The target is the bacterial UPF0102 protein SapgrDRAFT_0318.

Target sequence: MAKHHKIGILGEKMALEYLLKQGYQLKAKNWRYGRAEIDLVVFKENILVFVEVKTRKNAAFGPPELAVTQKKQQLLFEAAAAYMHAENYEEEIRFDVIAIQLSAHEAIKHFEDAFFPIWDGNTN

Starting antibody Fv, numbered sequentially along each chain: VH: EVHLVESGGGLVQPGRSLRLSCAASGFTFSDYLMHWVRQAPGKGLEWVSDIKRKGSSTGYADSVKGRFTVSRDNAKNSLYLQMNSLRGEDTAIYYCAKSLLGIGGSDTRIMDVWGQGTTVTVSS VL: DIQMTQSPILLSASVGDRVTITCRASQSVRIRLNWYQQRTNGSPRLLIYAANILQSGVPSRFSGSGSGTDFTLTINSLQPDDEADYYCQQSGLNTPLTFGAGTRLEIK

Co-folded model of the target and the binder:
């Protein structure tokens, strides 16, 4: 079993526990659509939030490591759209990043509204 | 290729009603949130209303709430604005506009394509 | 509702100039701020969305910056057909859309 899978599972558990304490309601975990996967889907105050969880064991996150690539953003956008269709949801949405550093005294950082899907000019 | 064409404007007396239409072409109309925006003579832009892609959720500016009703007919690629109890301050050019992003992005309410507008004049 | 305050109301500049237009929101809209251009007798045209993303087909002399409550539209190397009215518009979560009152850009 790869060490990254165990760290990732722990990080997602920590992110979920954090979000529940902040008053979010869990809607889905590891939502898959095609090649895309959304780590957590949560809801609070009429906003559906799609969460990307990033986990490191020992090293601090730098700004490039917190970024979600444009390709990944497009995949998350497609998965979010599929979720909204499946659940017949048409209200507000948001994309967040939760960064977890397992060895840090301040282990969890929550970046609300962290990114916005970008049109590449060829998408309908 | 994306086109929006408003119609139904005209001269009306205060207290009367008008129904505006917006004909859409060149895109999958049912995938996009739609907007009405108006502009009084010599004034700036004022958002009036929006409607989600299935028509189940609508938004209104306070200035028109209770008097205006937005609707859509996805089979006819058409957006409507029913304007009741018209007042002098409703005099404006009325634009329809399409959201930039389709499914999964309709909540962004970024208006990328606008019609040419239709003029409503409310005068006694 | 979130009030949008644009300044200046009127801006006069020459071809080749660099101009800035500011927009302030009464509360944070994070990155959910868009800019539109409207030439005389024309319909609005999207320039910038999500604070700093250039719309396809808009010249690169246009740029946007800011987050939270304070936003700026910048036009580098002003051209004659940039003479227009400019509007910011917020689309913050759980709030009706609102526009700034507009900035008229005149070319000397």
């Amino acid at each position: 079993m790869a060490k990254h899978h165990k760290i990732g599972i722990l990080g997602e558990k920590m992110a979920l526990e954090y979000l529940l304490k902040q008053g979010y309601q869990l809607k889905a975990k590891n939502w898959r659509y095609g090649r895309a996967e959304i780590d957590l889907v949560v809801f609070k105050e009429n906003i559906l939030v799609f969460v990307e969880v990033k986990t490191r064991k020992n090293a601090a996150f730098g700004p490039p490591e917190l970024a979600v690539t444009q390709k990944k953003q497009q995949l998350l956008f497609e998965a979010a759209a599929a979720y909204m269709h499946a659940e017949n949801y048409e209200e507000e949405i948001r994309f967040d990043v939760i960064a977890i550093q397992l060895s840090a005294h301040e282990a969890i950082k929550h970046f609300e509204d962290a990114f916005f899907p970008i049109w590449d000019g060829n998408t309908n | 290729e994306v086109h929006l064409v408003e119609s139904g404007g005209g001269l009306v007396q205060p207290g009367r009603s008008l129904r505006l239409s917006c004909a859409a072409s060149g895109f999958t109309f049912s995938d996009y949130l739609m907007h009405w925006v108006r502009q009084a003579p010599g004034k700036g832009l004022e958002w009036v209303s929006d409607i989600k892609r299935k028509g189940s959720s609508t938004g209104y500016a306070d200035s028109v709430k209770g008097r205006f009703t937005v609707s859509r007919d996805n089979a006819k690629n058409s957006l409507y604005l029913q304007m009741n109890s018209l007042r002098g301050e409703d005099t404006a050019i009325y634009y329809c506009a399409k959201s930039l992003l389709g499914i999964g992005g309709s909540d962004t309410r970024i208006m990328d394509v606008w019609g040419q507008g239709t003029t409503v004049t409310v005068s006694s | 509702d979130i009030q949008m305050t644009q300044s200046p109301i009127l801006l006069s500049a020459s071809v080749g100039d660099r101009v800035t237009i500011t927009c302030r929101a009464s509360q944070s809209v994070r990155i959910r701020l868009n800019w539109y251009q409207q030439r005389t007798n024309g319909s609005p045209r999207l320039l910038i969305y999500a604070a700093n993303i250039l719309q396809s087909g808009v010249p690169s002399r246009f740029s946007g910056s800011g987050s939270g409550t304070d936003f700026t539209l910048t036009i580098n190397s002003l051209q004659p057909d940039d003479e227009a009215d400019y509007y910011c518009q917020q689309s913050g979560l759980n709030t009706p859309l609102t526009f700034g009152a507009g900035t008229r850009l005149e070319i000397k």

All structures and binding outcomes here come from computation, not experiment.

## Mutant 1: VH I110K and VL N94R

The starting design serves as the reference. Its VH I110 rests against target F116, and VL N94 hydrogen-bonds to the backbone of target E45. With VH I110K and VL N94R, the antibody is likely a poorer binder. No reliable pose emerges. Both substitutions put a long, charged side chain in place of a neutral one, and either could be responsible.

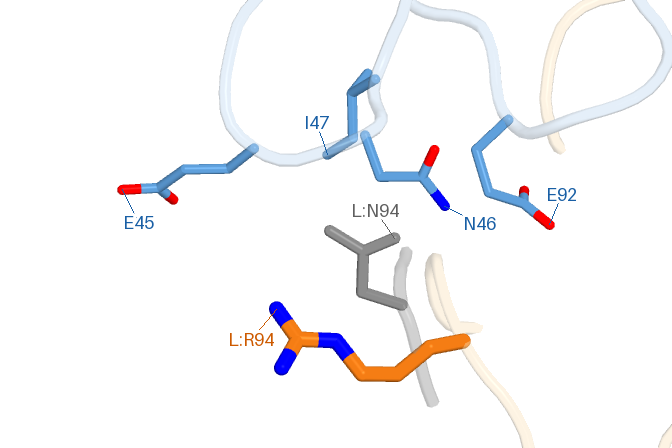
VL N94R near target E45, N46, I47 and E92, with the old side chain gray, the new one orange and target residues blue. Each close-up shows one of several predicted models, with close polar atoms joined by dashes; some don't hold up in repeat predictions, and the text doesn't count them.

## Mutant 2: VL N94E

VL N94E alone replaces the asparagine that bonds to the target E45 backbone. Judged against the reference, it is predicted to diminish binding. The pose is uncertain, but glutamate cannot donate a hydrogen bond as asparagine can, and nearby target E45 and E92 may repel it.

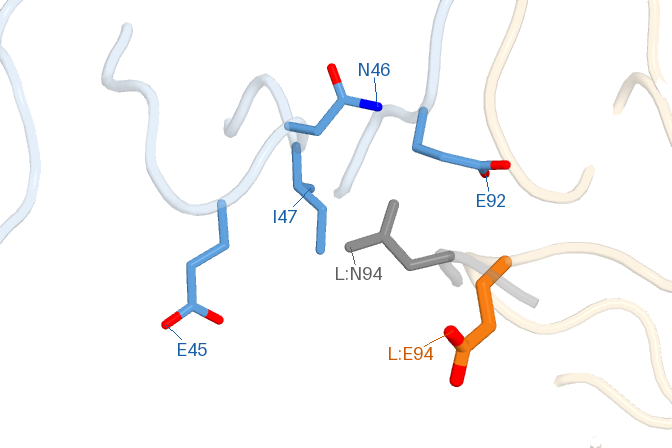
VL N94E, laid onto the reference pose, near target E45, N46, I47 and E92.

## Mutant 3: VL R32P

VL R32 forms a salt bridge with target D113 and a hydrogen bond to the target I93 backbone. Following VL R32P, the target is expected to be bound far worse. The model yields no dependable pose. Proline can supply neither interaction and may also distort CDR-L1.

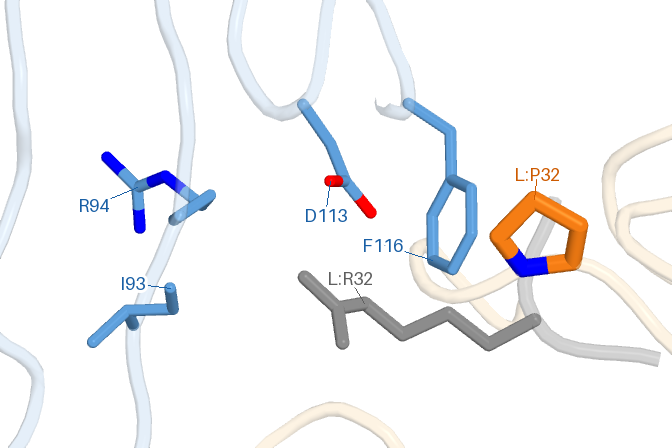
VL R32P, laid onto the reference pose, near target I93, R94, D113 and F116.

## Mutant 4: VH L101D and VL R30K

VH L101 lies against target F77, F116 and W119. VL R30 contacts target E112 and D113, forming a salt bridge with the former. The VH L101D, VL R30K mutant is predicted to bind about as well as the reference. The aspartate only grazes target W119, while the lysine touches target D113. A new salt bridge between VH R53 and target E90 may help offset the losses.

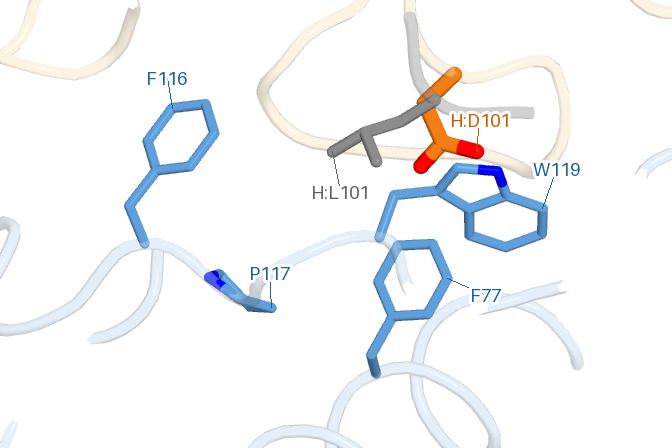
VH L101D near target F77, F116, P117 and W119.

## Mutant 5: VL R30K

VL R30K alone replaces the arginine paired with target E112, leaving a binder likely on par with the reference. Lysine keeps that salt bridge, suggesting that either basic residue serves. By comparison with mutant 4, VH L101 also seems to contribute little in this background.

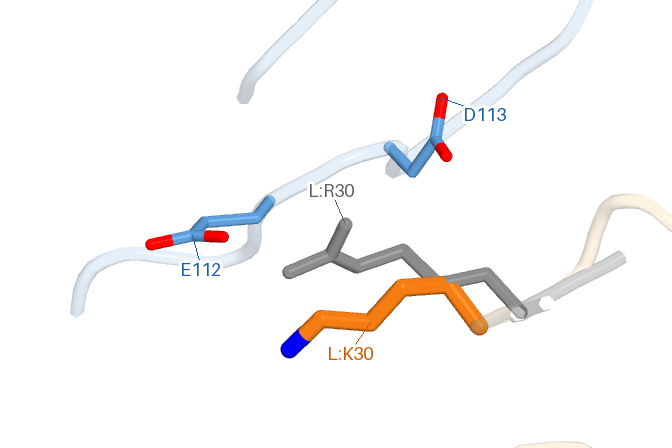
VL R30K beside target E112 and D113.

## Mutant 6: VH R53H and VH D107H

VH R53 contacts target E90. VH D107 hydrogen-bonds to the target I93 backbone, but lies near the like-charged target E92. Against the reference, VH R53H with VH D107H gives weaker predicted binding. VH H53 still touches target E90, and VH H107 meets target F116, but both original hydrogen bonds disappear. Their loss may explain the decline, which cannot be assigned to either substitution.

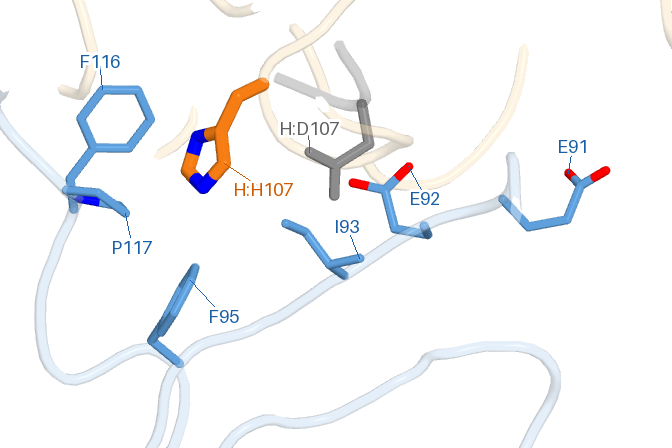
VH D107H near target E92, I93, F95 and F116.

## Mutant 7: VH S56N

VH S56 only brushes target E90. After VH S56N, the target is expected to be bound about as well as before. The asparagine finds no lasting partner, so this position seems peripheral. The pose moves, adding salt bridges from VH K52 and VH R53 to target E91 and E90 without evident benefit.

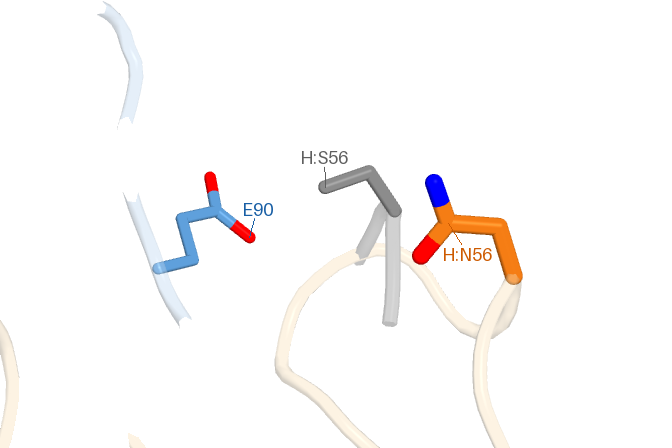
VH S56N near target E90.

## Mutant 8: VL A50W and VL L93H

VL A50 sits against target F116, and VL L93 against target I47, E92 and R94. The VL A50W, VL L93H mutant is predicted to bind worse and has no trustworthy pose. Tryptophan may crowd the space that alanine fits, or polar histidine may be a poor replacement for leucine.

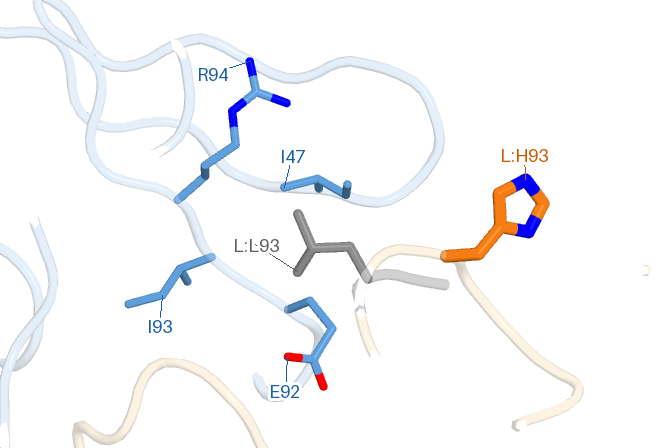
VL L93H near target I47, E92, I93 and R94.

## Mutant 9: VL R30E and VL Y49N

VL R30 pairs with target E112, and VL Y49, in the framework, contacts target F116. VL R30E with VL Y49N likely makes a poorer binder than the reference. No pose is well defined. Unlike the tolerated lysine, glutamate would face target E112 and D113 with a like charge, but losing the tyrosine ring could matter just as much.

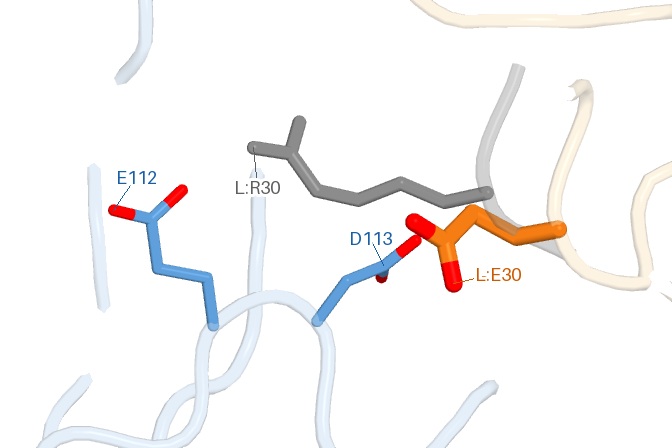
VL R30E near target E112 and D113.

## Mutant 10: VH G104V

VH G104 makes glancing contact with target F77, A81, M84 and I93. Relative to the reference, VH G104V confers essentially no change in predicted binding. Valine settles against target F77 and A81, while VH L101 loses target F77 and W119, and VH I103 loses target A81. The loop apparently trades one set of nonpolar contacts for another.

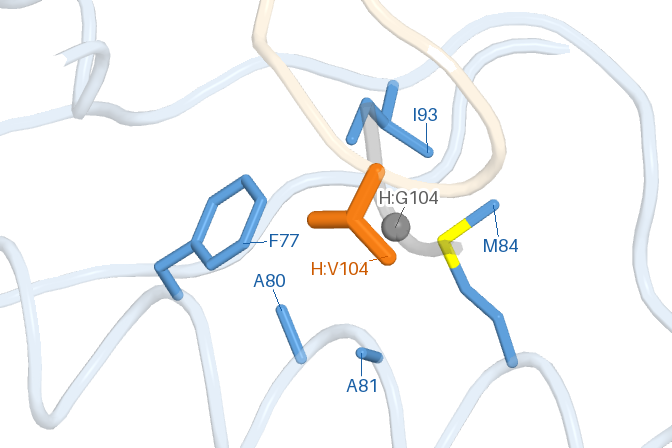
VH G104V near target F77, A81, M84 and I93.

## Mutant 11: VH S57D

VH S57 scarcely reaches target E91. Following VH S57D, binding is expected to stay about the same. The aspartate lies close to that glutamate, but new salt bridges from VH K52 and VH R53 to target E91 and E90 may balance the repulsion.

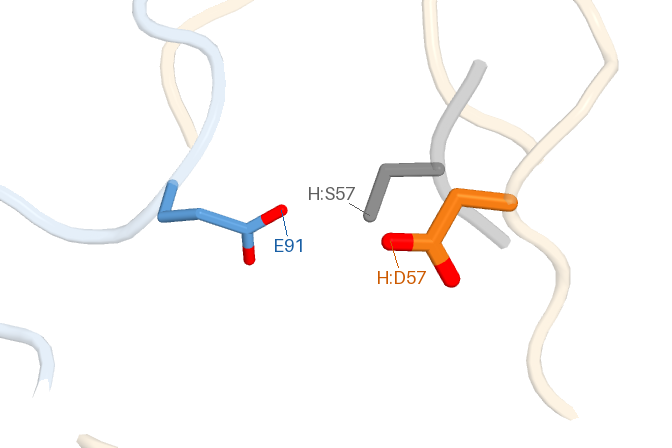
VH S57D near target E91.

## Mutant 12: VH L100H and VH L101W

VH L100 touches target W119, and VH L101 touches target F77, F116 and W119. The VH L100H, VH L101W mutant is predicted to bind better and becomes the reference. In its altered pose, the histidine has no stable contact and the tryptophan lies against target W119. VH I103 reaches target F77, while VH K52 and VH R53 pair with target E91 and E90. Those salt bridges also arose without any gain, so the contacts do not clearly explain the result, and neither substitution can be credited alone.

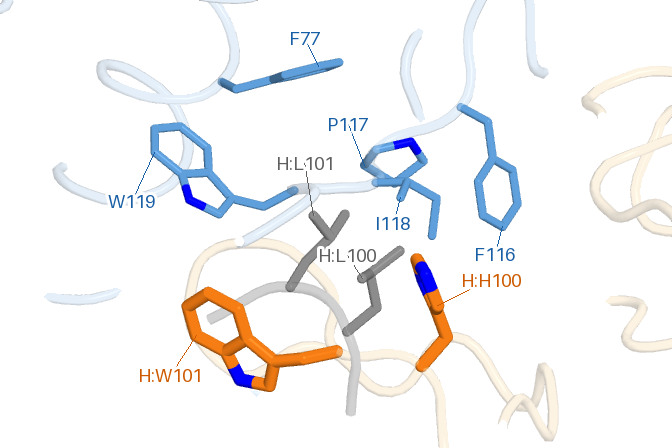
VH L100H and VH L101W near target F77, F116, I118 and W119.

## Mutant 13: VH D107Y

In the new reference, VH D107 has no persistent target contact. VH D107Y gives a likely better binder and is carried forward. The tyrosine nestles against target F77, I93 and F116 and hydrogen-bonds to the target P117 backbone. The pose readjusts, bringing VH W101 onto the target's helical F77, A81 and M84 as VH I103 gives up some contacts. Tyrosine probably suits this site because its ring covers nonpolar surface while its hydroxyl can reach a backbone partner.

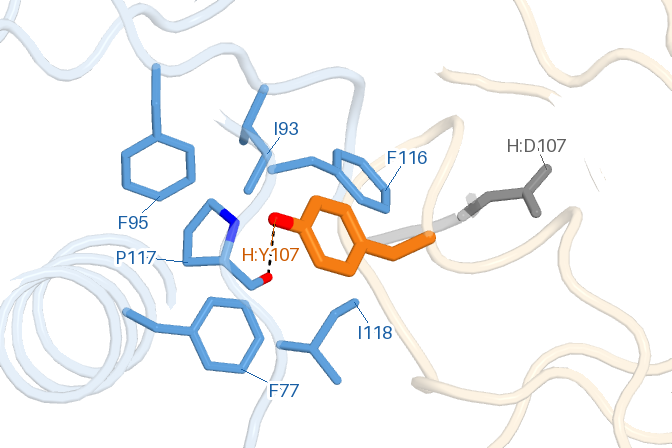
VH D107Y near target F77, I93, F116 and P117.

## Mutant 14: VH Y32D and VH Y107M

VH Y32 has no regular target partner, whereas VH Y107 engages target F77, I93, F116 and P117. Judged against the reference, VH Y32D with VH Y107M is predicted to weaken binding. The aspartate likewise finds no partner, methionine merely skims target F116 and P117, and VH W101 leaves target F77 as the pose changes. Loss of the ring and hydroxyl at VH 107 is a plausible cause, though VH Y32D may contribute.

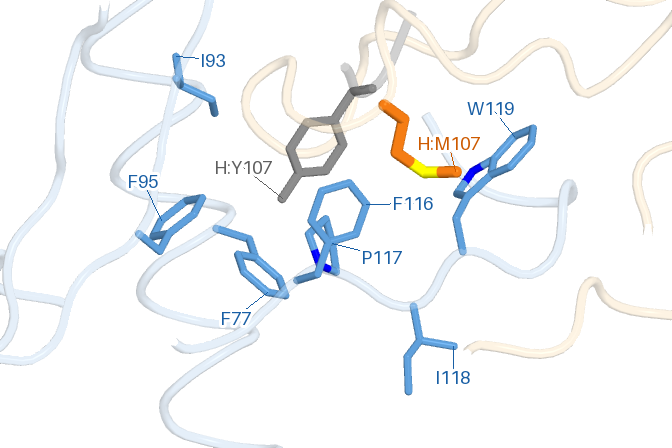
VH Y107M near target F77, I93, F116 and P117.

## Mutant 15: VH Y107I

VH Y107I alone replaces the tyrosine bonded to the target P117 backbone. Following this substitution, the target is expected to be bound far worse. The binder repositions, leaving isoleucine against target E90 and E91 and pulling VH W101 off target A81 and M84. Hydrophobicity alone seems insufficient, since a short, branched side chain lacks tyrosine's reach, flat face and hydrogen bond.

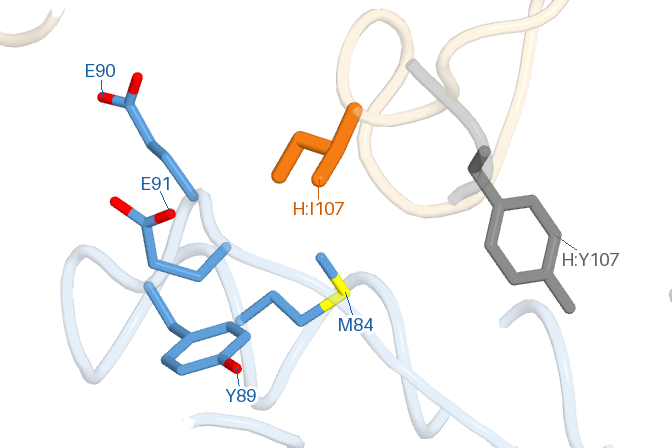
VH Y107I, with the reference binder laid onto the new pose, near target M84, Y89, E90 and E91.

## Mutant 16: VH H100L

VH H100 has no sustained contact with the target. The VH H100L mutant, which restores the starting residue, is predicted to bind better and becomes the reference. Leucine rests against target I118 and N122, and VL R30 regains its salt bridge with target E112. An aliphatic side chain probably suits target I118 better than histidine does, which hints that VH L101W was the useful part of mutant 12.

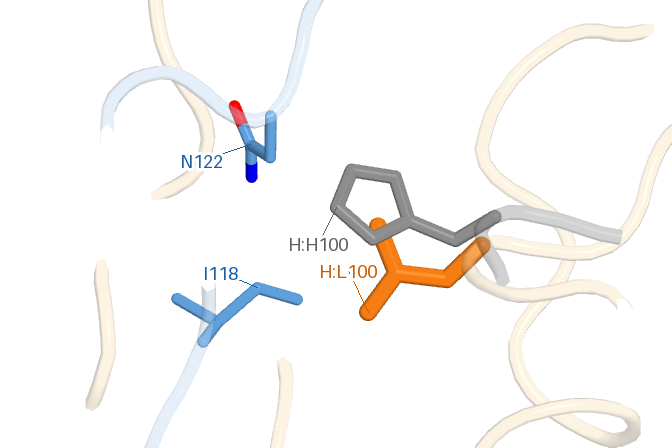
VH H100L beside target I118 and N122.

## What the target asks of a binder

Mutant 16 is the best design overall, with far better predicted binding than the start and a confidently modelled interface. Its net substitutions are VH L101W and VH D107Y.

Final sequence: VH: EVHLVESGGGLVQPGRSLRLSCAASGFTFSDYLMHWVRQAPGKGLEWVSDIKRKGSSTGYADSVKGRFTVSRDNAKNSLYLQMNSLRGEDTAIYYCAKSLWGIGGSYTRIMDVWGQGTTVTVSS VL: DIQMTQSPILLSASVGDRVTITCRASQSVRIRLNWYQQRTNGSPRLLIYAANILQSGVPSRFSGSGSGTDFTLTINSLQPDDEADYYCQQSGLNTPLTFGAGTRLEIK

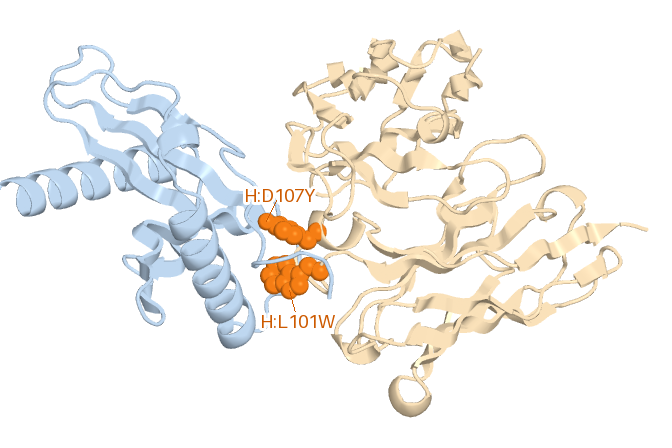
The final complex, with the target pale blue, the binder pale orange and side chains that differ from the start as orange spheres.

The predictions favor a CDR-H3 that covers the target's nonpolar surface. Tyrosine at VH 107 has the clearest support, contacting target F77, I93, F116 and I118 and bonding to the P117 backbone. Tryptophan at VH 101 covers target F77, A81 and M84, and leucine at VH 100 meets target I118. VH I110, VL Y49 and VL A50 surround target F116, and mutants that changed them fared worse, though always alongside a second substitution.

Around this core, the models favor positive charges facing the target's acidic residues: arginine at VL 32 for D113, and arginine or lysine at VL 30 for E112. VH K52, VH R53 and VH R109 pair with target E91, E90 and E92, respectively, and neutral VL N94 suits the target E45 backbone. The substitutions at VH 56, 57 and 104 make little predicted difference. The clearest ones to avoid are proline at VL 32, isoleucine at VH 107 and glutamate at VL 94.